# Reading mutations in a nanobody against a cupin barrel

Target, a Cupin 2 conserved barrel domain protein from Actinomycetes: MPTTPMKSLHELGQELVTRAHEASSGRAAATLNADHRSLKQLVLALRAGSALSEHENPGQATLQLLSGTATVSTAEMTWHGSAGDYLVIPDRKHDLRAVSDAVVMLTFVKDANRPEPPAAADLRSDT

Starting nanobody: DVQLQASGGGSVQAGGSLRLSCVASQNLSDFFYIGWYRQVPGSQRERVALIFFFMPDLAGSVEGRFTISRDNAKNSIYLQMNNLKPEDSAVYYCRAIFRGPYWGQGTQVTVSS

In silico complex, binder last:
């Protein structure tokens, strides 16, 4: 069988759902781009009821829902999604919760279009 | 349930280096969020460095001077701190998120002029 650069996200997602059910965290992930480039991507499976608890992403991020149903919530808003849906993840604290077994692709762009912050006196971090 | 043990703090002169270690009681793959915070007495803890799923991210104030890394075989993450400045003096804590957040005990870093 030849090694090819093309990957089936469908087949990877199915494998990750199986691993998510075996994992105590209820999730499993695989990176698609491990090189040190600005664009970072991973596929994440969550078993139904599991979540990425409240956090902030390290950069601009998007979510593509590849299978299942899930919600993304901030303190102010909740977005409901199903397979085929796309969301620009809010630049604030949020969670991601699987309603059914769910597979998402997360895409991050580190520092691409963000203004370079001032030095250590910048108070934007957890304030 | 989850235990995080930080170590490697100490005293150094400005311009020096230290390496902090944080050992987790379980597999690092269980955490989608693991990294380092620091705190000066009377202030809130501030994020210094993070590994998010496998992607490192550093606070702007330490970028270029600090490096975060992981060793899955030892269930450990590391903070290599180079070119230390007095303003880096703080208690350093590791933090991880599994189902909820967990904090390690702190390790003191003191940088003298």

The site spans target strands bearing Arg27, Ala29, Leu42, Leu44, Leu52 and Phe108, and loops bearing Ser24, His55, Pro58 and Lys110. The nanobody meets it with all three binding loops, CDR1, CDR2 and CDR3. Numbering is sequential along each chain, with no antibody scheme.

All structures and binding outcomes here are computed, not measured. Each candidate is compared with the parent sequence, the best design so far.

## Phe52 to Met, Leu58 to Gln, Arg99 to Asn

Problem: Judge the candidate with phenylalanine 52 to methionine, leucine 58 to glutamine and arginine 99 to asparagine: does predicted binding drop?

Solution: Yes, it drops. In CDR2, Met52 keeps target His55 and Phe108 but trades Pro58 for Asn57, while Gln58 loses a faint touch on target Lys110. In CDR3, Asn99 lacks arginine's hydrogen bond to the target Ser24 backbone. The pose shifts, and no single mutation can be blamed.

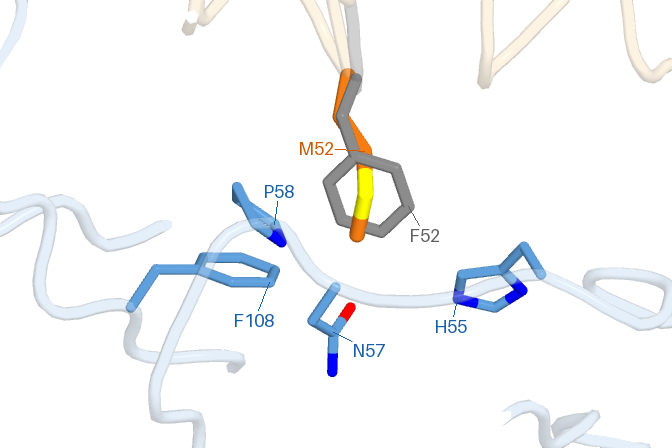
Phenylalanine 52 to methionine beside target His55, Asn57, Pro58 and Phe108, with the old side chain gray, the new one orange and target residues blue. These views use one predicted model apiece and draw its polar contacts as dashes; the discussion ignores those that don't recur across predictions.

## Pro56 to Ala, Asp57 to Glu, Gly100 to Arg

Problem: With proline 56 to alanine, aspartate 57 to glutamate and glycine 100 to arginine, is the nanobody predicted to hold on as well as before?

Solution: No, far less well, and no reliable pose emerges. In the parent, binder Pro56 and Asp57 hold target Lys110 through a backbone hydrogen bond and a salt bridge, while Gly100 grazes target Ser53. Replacing proline and glycine may disturb loop shape.

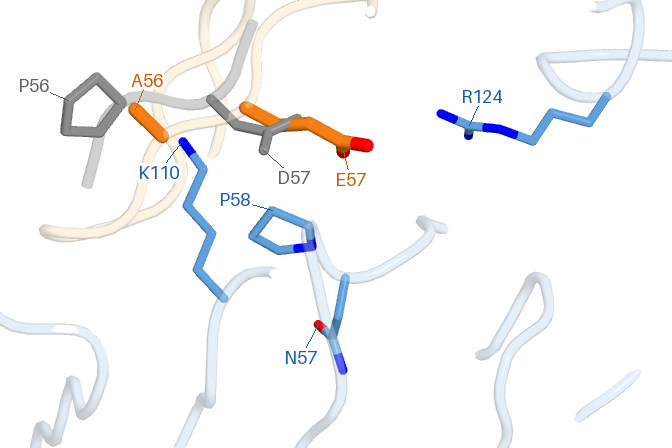
Aspartate 57 to glutamate and proline 56 to alanine, overlaid on the parent's pose near target Asn57, Pro58 and Lys110.

## Phe32 to Tyr, Arg99 to Thr

Problem: Say we engineer in phenylalanine 32 to tyrosine and arginine 99 to threonine. Gain, loss or no real change in predicted binding?

Solution: Loss. In CDR1, Tyr32 still lies against target Arg27, Leu52 and His55 and adds a hydrogen bond to the Ser53 backbone. Thr99 gives up the bond to target Ser24, and the pose moves. An added hydrogen bond does not guarantee a better candidate.

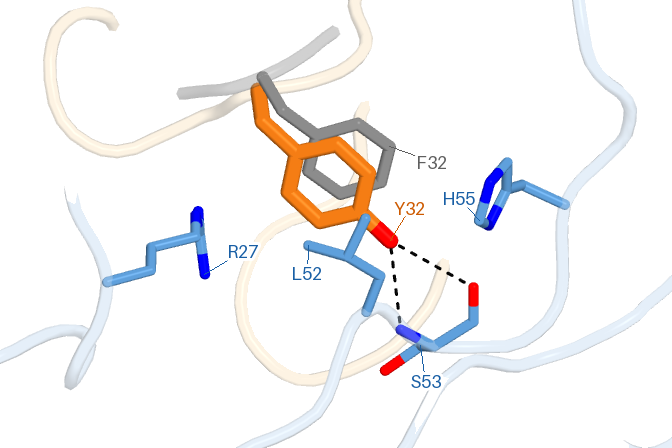
Phenylalanine 32 to tyrosine among target Arg27, Leu52, Ser53 and His55.

## Tyr33 to Leu, Phe53 to Tyr

Problem: Is the nanobody predicted to bind better with tyrosine 33 to leucine and phenylalanine 53 to tyrosine?

Solution: No, far worse, with no dependable pose. The parent's Tyr33 rests on target His55, and its Phe53 sits against target Ala29, Leu42, Leu44 and Leu52. A hydroxyl may suit that greasy patch poorly, though losing the ring at 33 could matter as much.

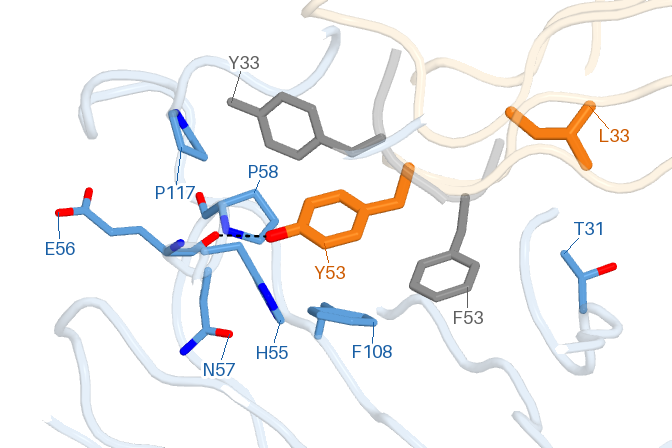
Phenylalanine 53 to tyrosine and tyrosine 33 to leucine, with target residues including Thr31, His55, Pro58 and Phe108.

## Ile97 to Val

Problem: Judge the isoleucine 97 to valine candidate: does predicted binding drop?

Solution: Yes, it drops. Ile97, in CDR3, only brushes target Arg27, Ser53 and Glu54. The shorter valine loses Glu54, and the pose shifts. Such light contacts hardly explain the result, so isoleucine may help support its loop.

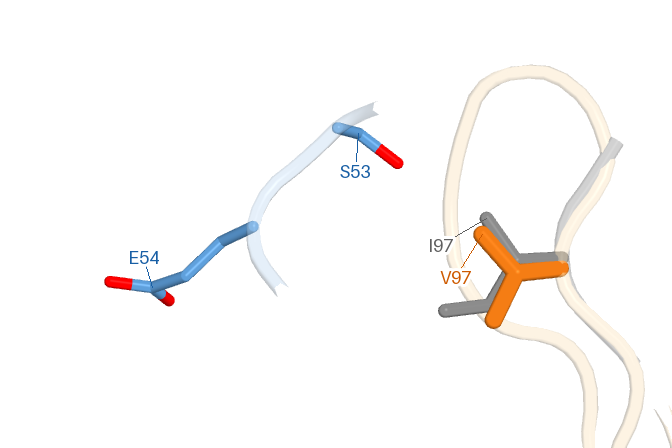
Isoleucine 97 to valine near target Ser53 and Glu54.

## Asp30 to Ser, Phe54 to Arg, Phe98 to Ile

Problem: With aspartate 30 to serine, phenylalanine 54 to arginine and phenylalanine 98 to isoleucine, is the nanobody expected to hold on as well?

Solution: No, far less well, and its placement becomes uncertain. In the parent, binder Asp30 and Phe98 make backbone hydrogen bonds to target Arg27. Phe98 also covers target Ser24 and Ser25, and Phe54 meets target Thr31. All three loops change together, so the cause is unresolved.

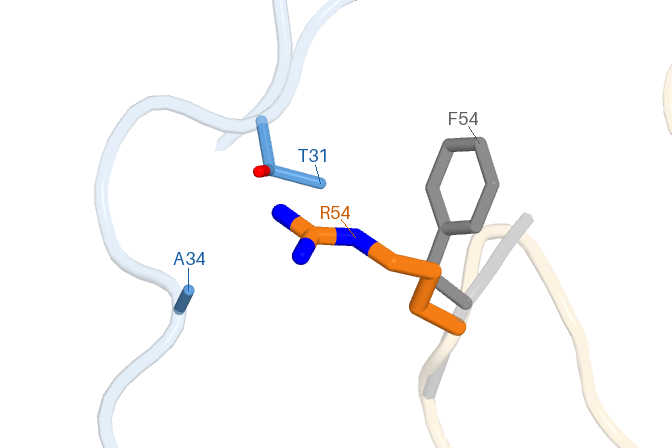
Phenylalanine 54 to arginine, overlaid on the parent's pose near target Thr31 and Ala34.

## Phe52 to Met, Phe98 to Trp

Problem: Say we introduce phenylalanine 52 to methionine and phenylalanine 98 to tryptophan. Predicted gain, loss or no real change?

Solution: A large loss, with no trustworthy pose. The parent's Phe52 lies on target His55, Pro58 and Phe108. Met52 allows a pose in the first candidate, so bulky Trp98 may add trouble near target Ser24 and Ser25, but neither mutation is tested alone.

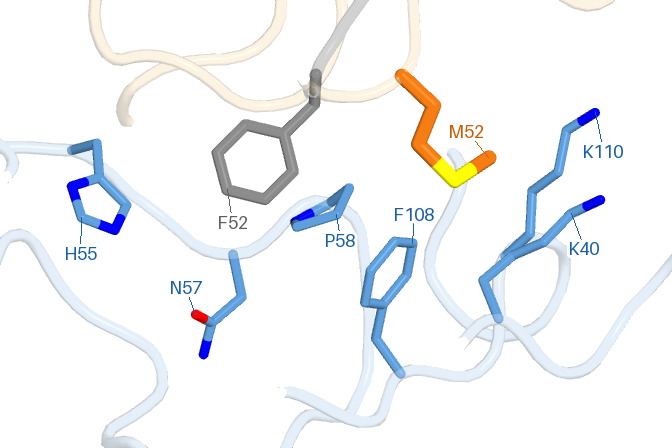
Phenylalanine 52 to methionine, with target residues including His55, Pro58 and Phe108.

## Phe54 to Glu, Pro101 to Asp

Problem: Is predicted binding better with phenylalanine 54 to glutamate and proline 101 to aspartate?

Solution: Yes, better, and both mutations carry forward. Glu54 gives up target Thr31, and Asp101, at a previously unengaged CDR3 position, just reaches target Lys93. The pose shifts: binder Arg47, in the framework, now hydrogen bonds to the target Asn57 backbone, and binder Phe98 to target Ser53, while binder Asp57 leaves target Pro58. The benefit may come from this repositioning.

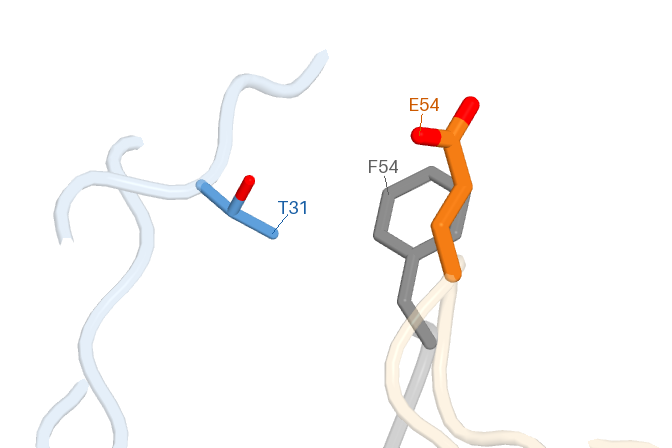
Phenylalanine 54 to glutamate near target Thr31.

## Asp30 to Asn

Problem: Judge the aspartate 30 to asparagine candidate: does predicted binding drop?

Solution: No, it holds about steady, and the parent stays. Either residue hydrogen bonds to target Ser24 and, through the backbone, to Arg27, so the charge seems dispensable. Elsewhere, binder Trp103 gains target Ala121 while binder Arg47 loses its packing against target Pro58.

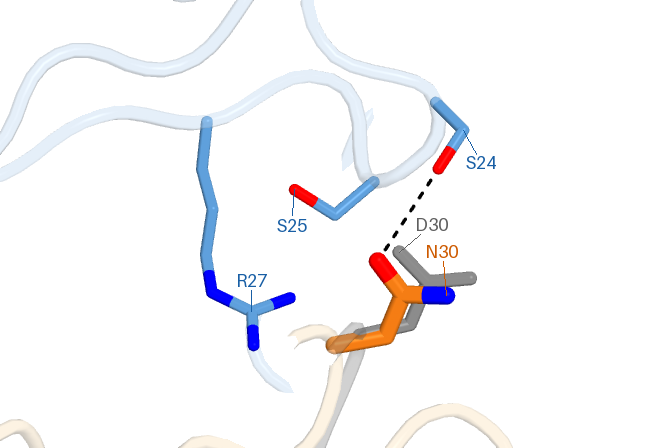
Aspartate 30 to asparagine beside target Ser24, Ser25 and Arg27.

## Asp57 to Phe

Problem: With aspartate 57 to phenylalanine, is the nanobody predicted to hold on as well as before?

Solution: Yes, and even better, so Phe57 joins the parent sequence. This CDR2 position trades a salt bridge with target Lys110 for packing against Lys40, Pro58 and Phe108. Covering nonpolar surface probably repays more than an exposed ion pair. Binder Arg47 also gains a salt bridge with target Glu116.

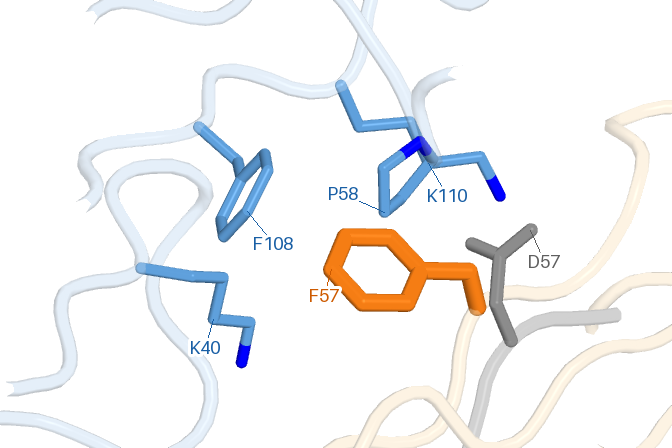
Aspartate 57 to phenylalanine among target Lys40, Pro58, Phe108 and Lys110.

## Arg99 to Lys

Problem: Say we engineer in arginine 99 to lysine. Predicted gain, loss or no real change?

Solution: No real change, and Arg99 stays. Lysine keeps the backbone hydrogen bond to target Ser53 but loses the bond to Ser24, and binder Arg47 parts from target Glu116. Neither lost contact appears essential, so the Ser24 bond alone is unlikely to explain the Asn99 and Thr99 candidates.

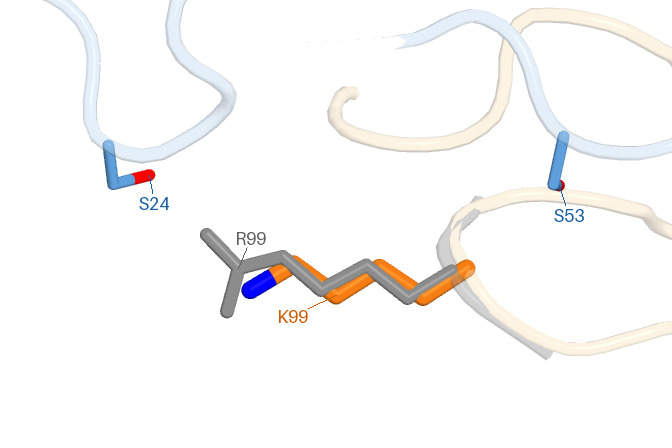
Arginine 99 to lysine near target Ser24 and Ser53.

## Met55 to Phe, Leu58 to Met

Problem: Is the nanobody predicted to bind better with methionine 55 to phenylalanine and leucine 58 to methionine?

Solution: No, about the same, and neither is kept. Like methionine, Phe55 touches target Thr31, Lys40 and Leu42, but it exchanges Phe108 for Asn33 and Gln41. Position 58 still only grazes target Lys110. Binder Phe52 loses target Leu42 and Leu106, so gains and losses may cancel.

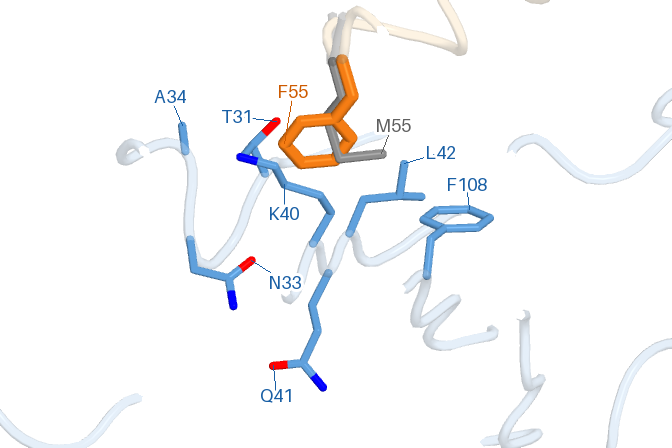
Methionine 55 to phenylalanine, with target residues including Thr31, Asn33, Lys40, Gln41 and Leu42.

## Phe32 to Gln, Arg95 to Lys, Ile97 to Ser

Problem: Judge the candidate with phenylalanine 32 to glutamine, arginine 95 to lysine and isoleucine 97 to serine: does predicted binding drop?

Solution: Yes, sharply. Gln32 hydrogen bonds to target Arg27 and keeps Leu52 but loses Ser53 and His55. Ser97 also leaves target His55, and Lys95 lacks arginine's salt bridge with target Glu56. Uncovering the histidine and breaking that bridge are both plausible causes.

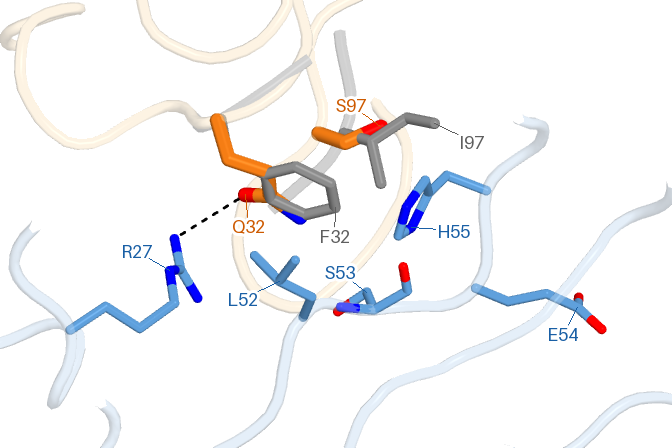
Phenylalanine 32 to glutamine and isoleucine 97 to serine near target Arg27, Leu52 and His55.

## Phe31 to Ala, Met55 to Leu, Phe98 to Glu

Problem: With phenylalanine 31 to alanine, methionine 55 to leucine and phenylalanine 98 to glutamate, is the nanobody expected to hold on as well?

Solution: Yes, and even better, so all three carry forward. Ala31 surrenders only a faint touch on target Arg27. Leu55 keeps target Lys40, Leu42 and Phe108, swapping Thr31 for Ala34. Glu98 stops packing against target Ser25 and Arg27 but retains the backbone bond to Ser53. Binder Asp30 gains target Ser25, and binder Pro56 gains a backbone bond to target Lys40. The credit cannot be divided.

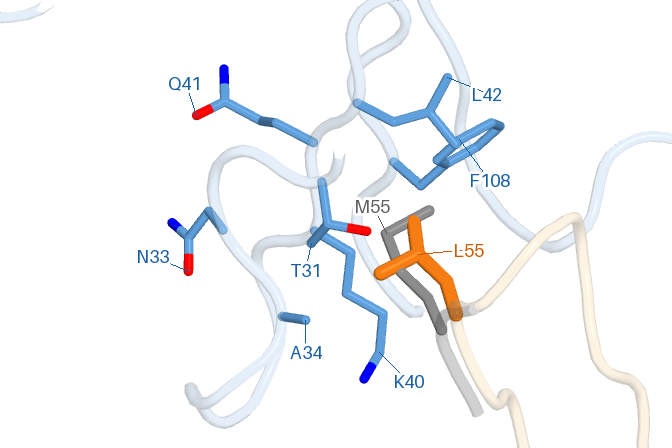
Methionine 55 to leucine, with target residues including Ala34, Lys40, Leu42 and Phe108.

## Phe32 to Thr, Leu55 to Tyr

Problem: Say we introduce phenylalanine 32 to threonine and leucine 55 to tyrosine. Predicted gain, loss or no real change?

Solution: A large loss. Thr32 keeps target Leu52 but loses Arg27 and His55. Tyr55 adds hydrogen bonds to target Asn33 and Gln41, yet the pose shifts, and binder Phe52 leaves target Leu42 and Leu106. The new polar contacts apparently cannot repay the lost packing.

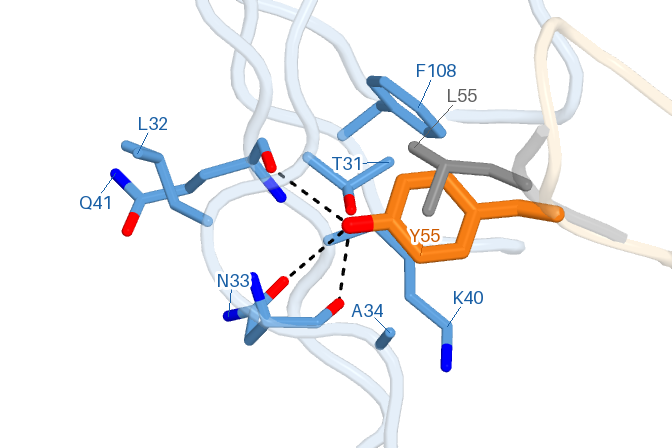
Leucine 55 to tyrosine, with target residues including Thr31, Asn33, Lys40, Gln41 and Phe108.

## Phe32 to Trp, Phe57 to Tyr

Problem: Is predicted binding better with phenylalanine 32 to tryptophan and phenylalanine 57 to tyrosine?

Solution: No, worse. Trp32 keeps target Arg27, Leu52 and His55 and adds Ser53. Tyr57 keeps target Lys40 and Pro58 but loses Phe108, while binder Leu55 leaves target Leu42 and Phe108. Either larger side chain might be unseating CDR2 from this nonpolar surface.

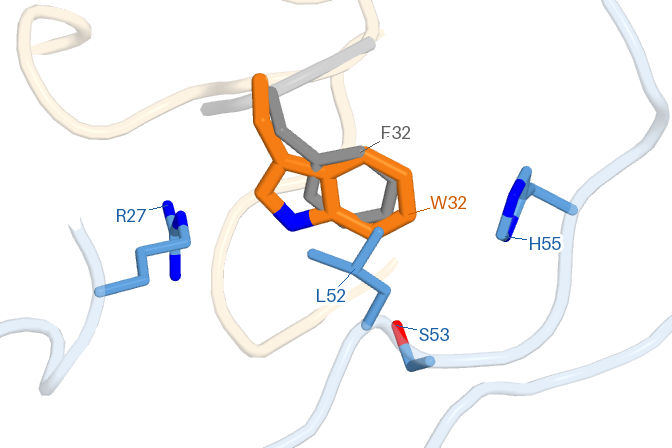
Phenylalanine 32 to tryptophan among target Arg27, Leu52, Ser53 and His55.

## The best design and what the target wants

The best design carries Ala31, Glu54, Leu55, Phe57, Glu98 and Asp101. It has a confidently modelled interface and is predicted to bind far better than the start.

Final nanobody: DVQLQASGGGSVQAGGSLRLSCVASQNLSDAFYIGWYRQVPGSQRERVALIFFELPFLAGSVEGRFTISRDNAKNSIYLQMNNLKPEDSAVYYCRAIERGDYWGQGTQVTVSS

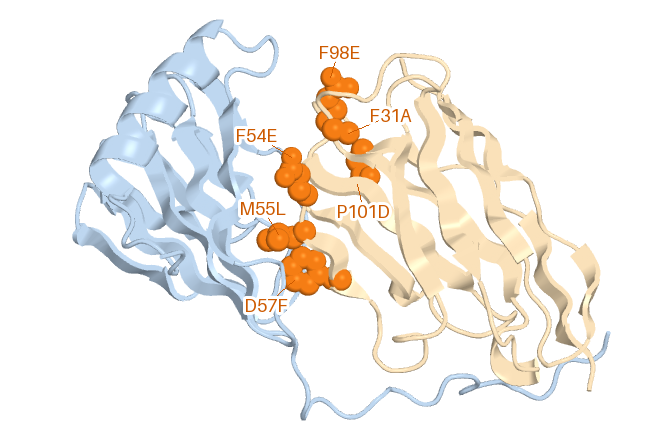
The final complex, with the target pale blue, the binder pale orange and side chains that differ from the start as orange spheres.

The predictions favor a nonpolar CDR2 face. Binder Phe53 covers target Ala29, Leu42, Leu44 and Leu52, while binder Phe52, Leu55 and Phe57 gather around target Phe108. Of these, only Phe57 is shown to help on its own.

They also favor surrounding target His55 with binder Phe32, Tyr33, Phe52 and Ile97. At the edges, binder Arg95 pairs with target Glu56, and framework Arg47 hydrogen bonds to the backbone of target Asn57 and Pro58. Binder position 30 accepts aspartate or asparagine, 99 accepts arginine or lysine, and 31, 54 and 98 need not be aromatic.

The predictions argue against shortening Ile97 and, less firmly because other mutations come along, against replacing Phe32 or Phe52 or placing tyrosine at 53, 55 or 57. Above all, they discourage giving up packing around target His55, Leu42 and Phe108 for extra hydrogen bonds.